Student: The target is a cytotoxin from an unclassified Chloroflexota bacterium, possibly just one domain of it. Its sequence is: MKTVRVLVQPREAEVVRRLAPDPKKRVRAVLNALQDDPRLGEPLIGDLLGLWKVPVGQYRVVYRSRRRLVEIVSVGPRETIYIDLIRERRARGKG

The starting binder is a nanobody: QVQLVETGGGLVQPGGSLRLSCTASGFDVDLYEMTWYRQAPGKQRELVAVIYNLNDRTNYTDSVRGRFTISRDNTKNMVYLQMNSLKPEDTAVYYCNVEQLNSWGQGTQVTVSS

Where does it sit?

Tutor: Its CDR loops meet a helical surface and a neighbouring strand of the target. Every structure and binding effect here is computed, not measured. Numbering runs sequentially along each chain, without an antibody scheme.

Student: Taking the best design so far as the baseline, would D to A at position 28 bind better or worse?

Tutor: Worse, by prediction. In CDR1, D28 forms salt bridges with target K24 and R28 and lies against R17. Alanine has no charge to offer this basic patch, and the variant finds no reliable pose.

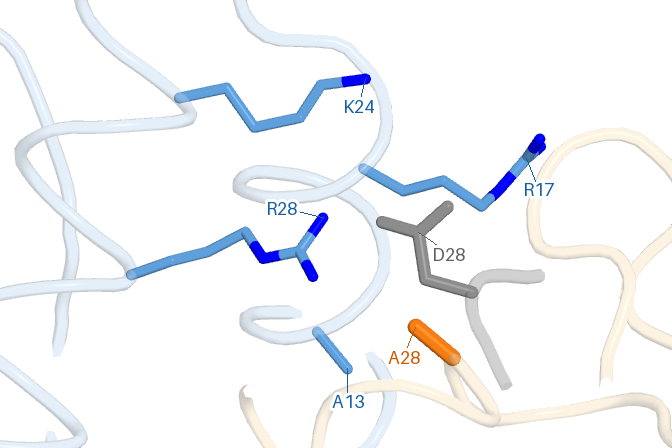
D to A at position 28 near target A13, R17, K24 and R28, with the old side chain gray, the new orange and the target's residues blue. These views use one predicted model apiece and draw its polar contacts as dashes; the text goes by what most predictions agree on, which may be fewer bonds.

Student: Does G to A at 26 with L to Y at 54 at least match the baseline?

Tutor: No, it is predicted to fall short, with an uncertain pose. G26 in CDR1 grazes target E14 and R17, while L54 in CDR2 rests on the hydrophobic V6 and L31. Either larger replacement might crowd the interface.

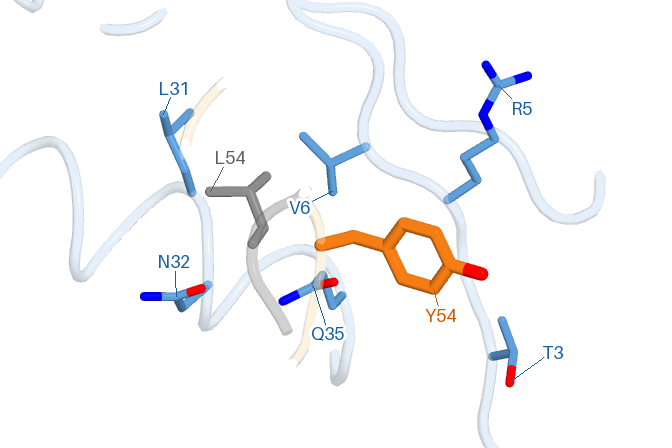
L to Y at 54, overlaid on the earlier pose, with target V6, L31 and Q35.

Student: Should we expect improvement from L to F at 54 with L to N at 101?

Tutor: No, expect a decline. Phenylalanine may fit target V6 and L31 less well, or polar asparagine may be a poor substitute where CDR3's L101 covers target P10. No dependable pose emerges, and the effects cannot be separated.

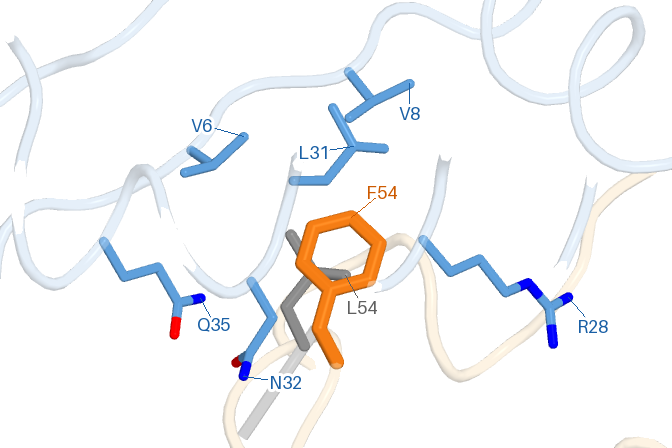
L to F at 54, with target V6, V8 and L31.

Student: Gain, loss or no change from Y to F at 32?

Tutor: A predicted gain, making this the baseline. Both rings pack from CDR1 against target P10 and A13, so the contacts alone don't explain it. Perhaps this nonpolar spot is better served without the hydroxyl.

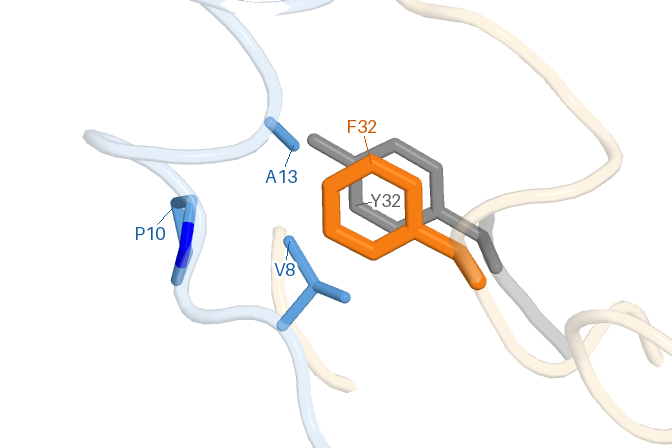
Y to F at 32, with target V8, P10 and A13.

Student: True or false: Q to S at 100 would outperform the baseline.

Tutor: False, it is predicted to underperform. Q100 in CDR3 brushes target L7, V8 and P10, whereas the shorter serine keeps no lasting contact. That lost reach may be the cost.

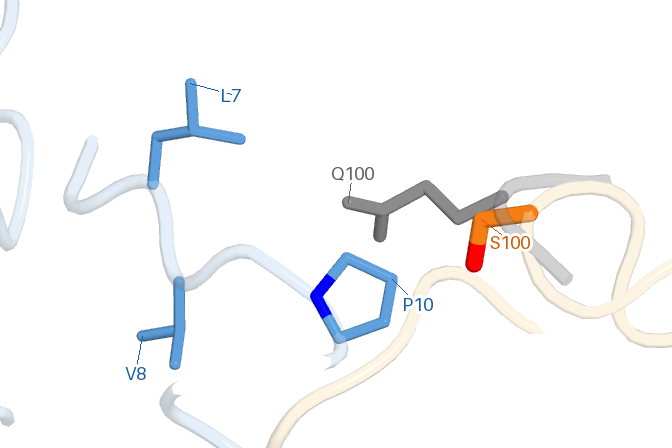
Q to S at 100, with target L7, V8 and P10.

Student: Would D to W at 28 with L to R at 54 bind better or worse?

Tutor: Far worse in the prediction, with no settled pose. The pair removes the acid facing target K24 and R28 and puts a charge where leucine meets target V6 and L31. Either could be responsible.

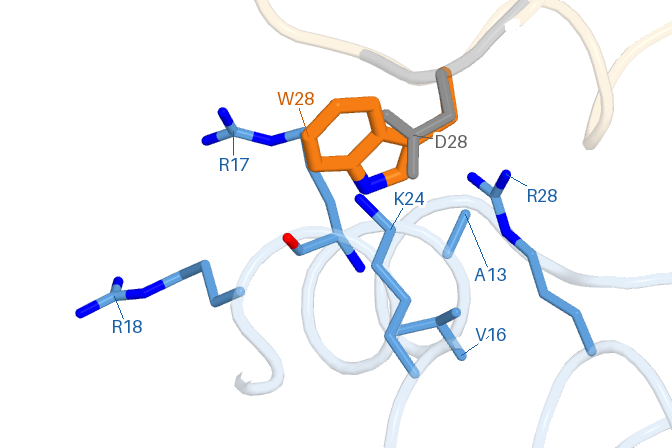
D to W at 28, overlaid on the earlier pose, with target R17, K24 and R28.

Student: I need something at least as good as the baseline. Does D to Q at 30 qualify?

Tutor: No, the computed result falls far short. D30 in CDR1 makes a salt bridge with target R28. Glutamine is polar but neutral, and the pose becomes unreliable, suggesting that the charge matters.

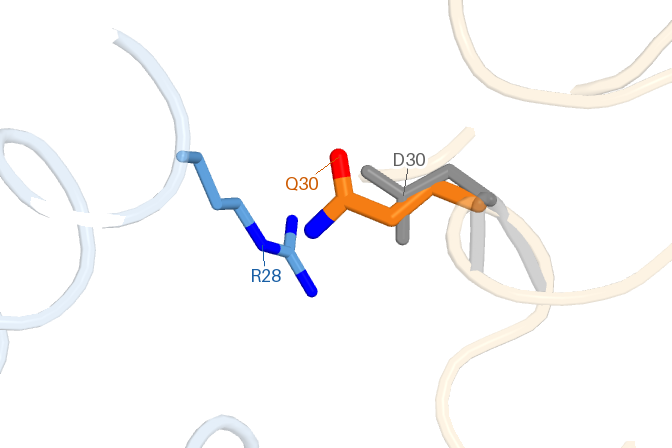
D to Q at 30, overlaid on the earlier pose, with target R28.

Student: If we introduce Y to R at 52 and Q to S at 100, should the binder improve?

Tutor: Yes, improvement is expected, and both edits enter the baseline. Y52 in CDR2 has no consistent target contact, but R52 packs against target R5, while S100 only skims P10. Since serine alone does worse, the arginine probably supplies the benefit, though it is never tried alone. Arginines can stack, which might offset the repulsion between their like charges.

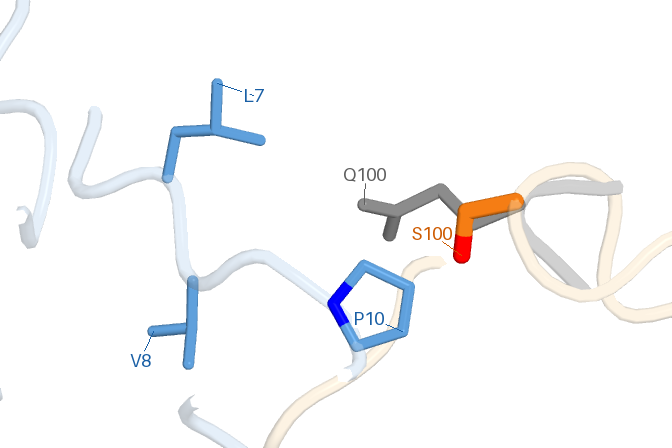
Q to S at 100, with target L7, V8 and P10.

Student: Is N to G at 55 a gain, a loss or neither?

Tutor: A large predicted loss. N55 in CDR2 hydrogen-bonds to target Q35. Glycine gives up that side chain and may also loosen the loop, and the variant cannot be placed with confidence.

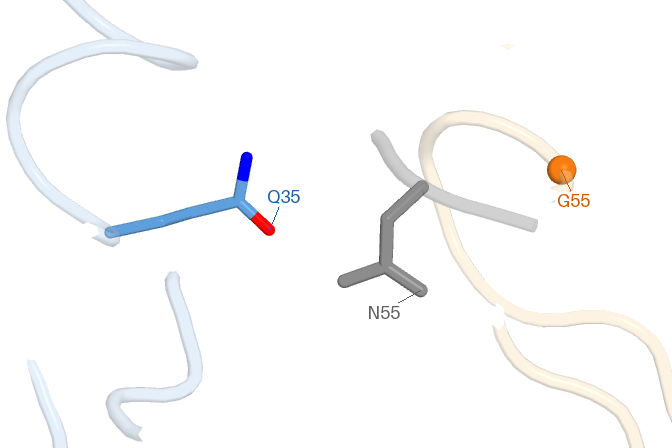
N to G at 55, overlaid on the earlier pose, with target Q35.

Student: True or false: D to E at 30 would beat the baseline.

Tutor: True, by prediction, so it is carried forward. Glutamate keeps the salt bridge with target R28 and adds a hydrogen bond to target N32, although binder D28 loses its hold on R28. Glutamine is about as long yet does far worse, so the extra reach seems to help only with the charge intact.

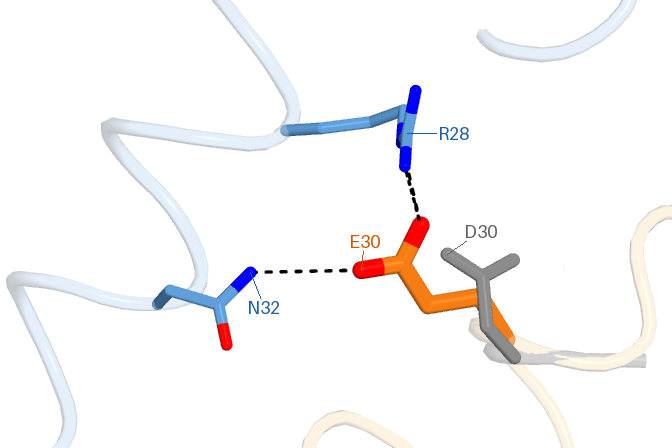
D to E at 30, with target R28 and N32.

Student: Would D to Y at 28 bind better or worse?

Tutor: Far worse, as modelled. D28 still pairs with target K24 and lies against R17. Tyrosine cannot replace that salt bridge, which may explain why no clear pose appears.

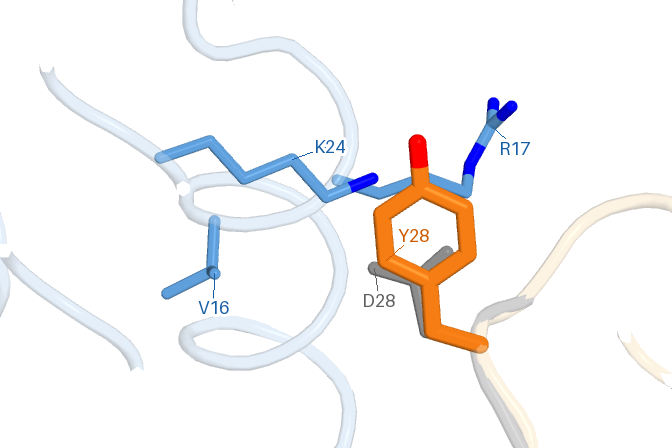
D to Y at 28, overlaid on the earlier pose, with target V16, R17 and K24.

Student: Does F to E at 27 hold its own against the baseline?

Tutor: No, it is predicted to fall well short, without a trustworthy pose. F27 only glances off target R17, so its contacts explain little. A phenylalanine here often supports CDR1 from within, and an acid might disturb the loop's shape.

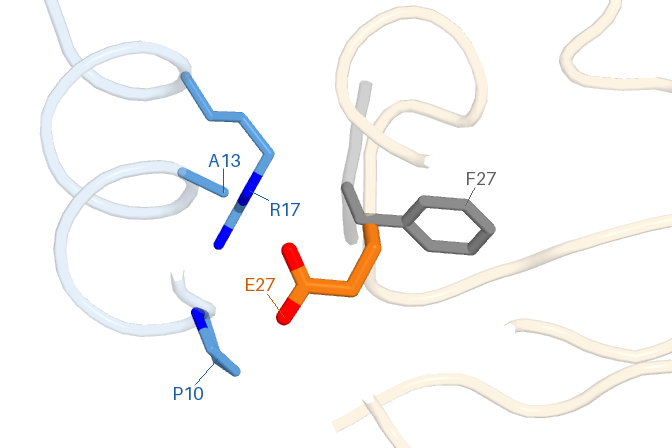
F to E at 27, overlaid on the earlier pose, with target P10, A13 and R17.

Student: With E30 in place, should we expect N to G at 55 to help?

Tutor: No, expect a steep decline. Glycine again forfeits the hydrogen bond to target Q35, and the pose is again uncertain. The bond from E30 to target N32 apparently doesn't compensate.

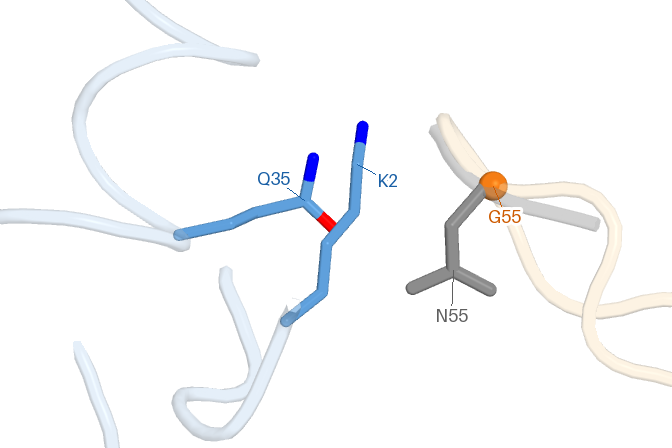
N to G at 55, overlaid on the earlier pose, with target K2 and Q35.

Student: Gain, loss or no change from F to V at 32?

Tutor: A large computed loss. Phenylalanine covers target P10 and A13, but valine reaches only P10. Elsewhere, binder F27 picks up target A13, L54 meets Q35 and V98 meets P10, yet this rearrangement seems a poor substitute for the ring.

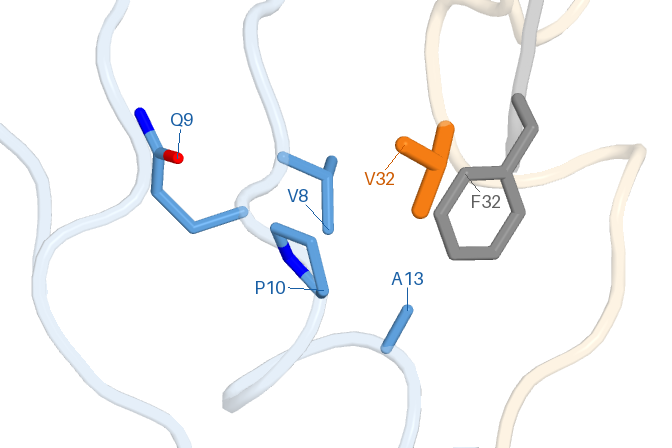
F to V at 32, with target V8, P10 and A13.

Student: True or false: D to N at 28 with L to R at 54 would outperform the baseline.

Tutor: False, it is predicted to do far worse, and its placement is unclear. Asparagine keeps aspartate's shape without the charge for target K24, while arginine replaces the leucine on target V6 and L31. Neither edit can be blamed alone.

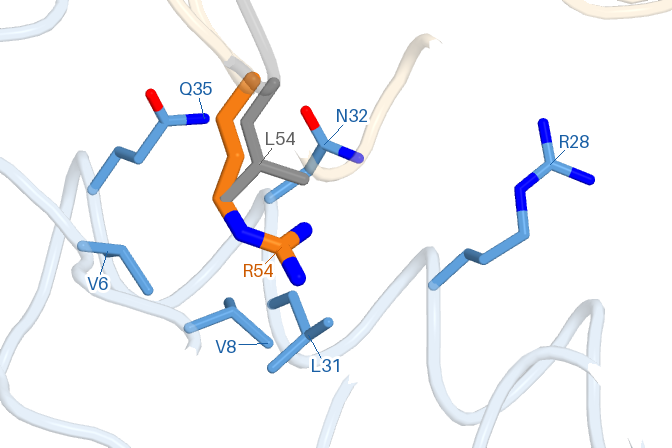
L to R at 54, overlaid on the earlier pose, with target V6, R28 and L31.

Student: Would D to W at 28 by itself bind better or worse?

Tutor: Far worse, the prediction says, with no convincing pose. Tryptophan removes the salt bridge to target K24 and adds bulk beside R17. Small and large neutral residues both fare poorly here, which points to the missing charge.

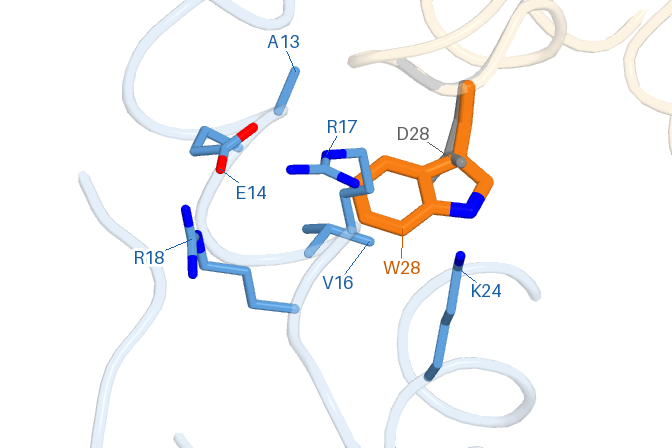
D to W at 28, overlaid on the earlier pose, with target R17, R18 and K24.

Student: Which design is best overall?

Tutor: The one combining D to E at 30, Y to F at 32, Y to R at 52 and Q to S at 100. It is predicted to bind far better than the start, with moderate confidence in its interface. Its sequence is: QVQLVETGGGLVQPGGSLRLSCTASGFDVELFEMTWYRQAPGKQRELVAVIRNLNDRTNYTDSVRGRFTISRDNTKNMVYLQMNSLKPEDTAVYYCNVESLNSWGQGTQVTVSS

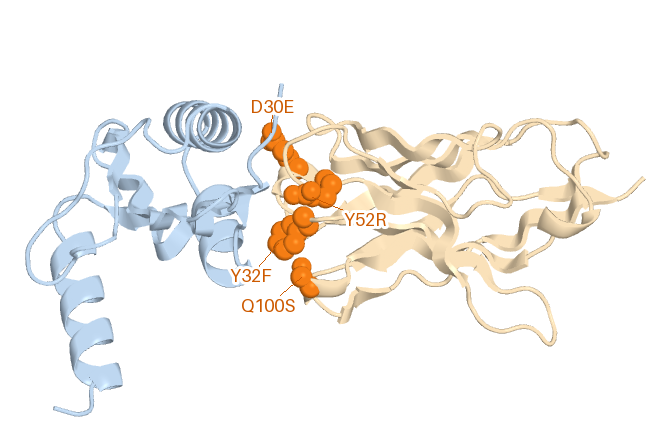
The final complex, target pale blue and binder pale orange, with side chains that differ from the start as orange spheres.

Student: So what does this target want from a binder?

Tutor: The predictions favor acids facing its basic patch: aspartate at binder position 28 for target K24, and glutamate at 30 for R28 and N32. They favor phenylalanine at 32 over target P10 and A13, asparagine at 55 for Q35, and probably arginine at 52 against R5.

The modelled interface also uses binder L31 on target A13 and V16, N53 bonded to the backbone of V6, the G26 backbone bonded to R17, L54 on V6 and L31, and L101 on P10. None of these is edited alone, so their requirements are less certain, though every variant replacing L54 does worse.

The predictions argue against neutralizing either acid, shrinking 32 to valine, putting glycine at 55 or making 27 acidic.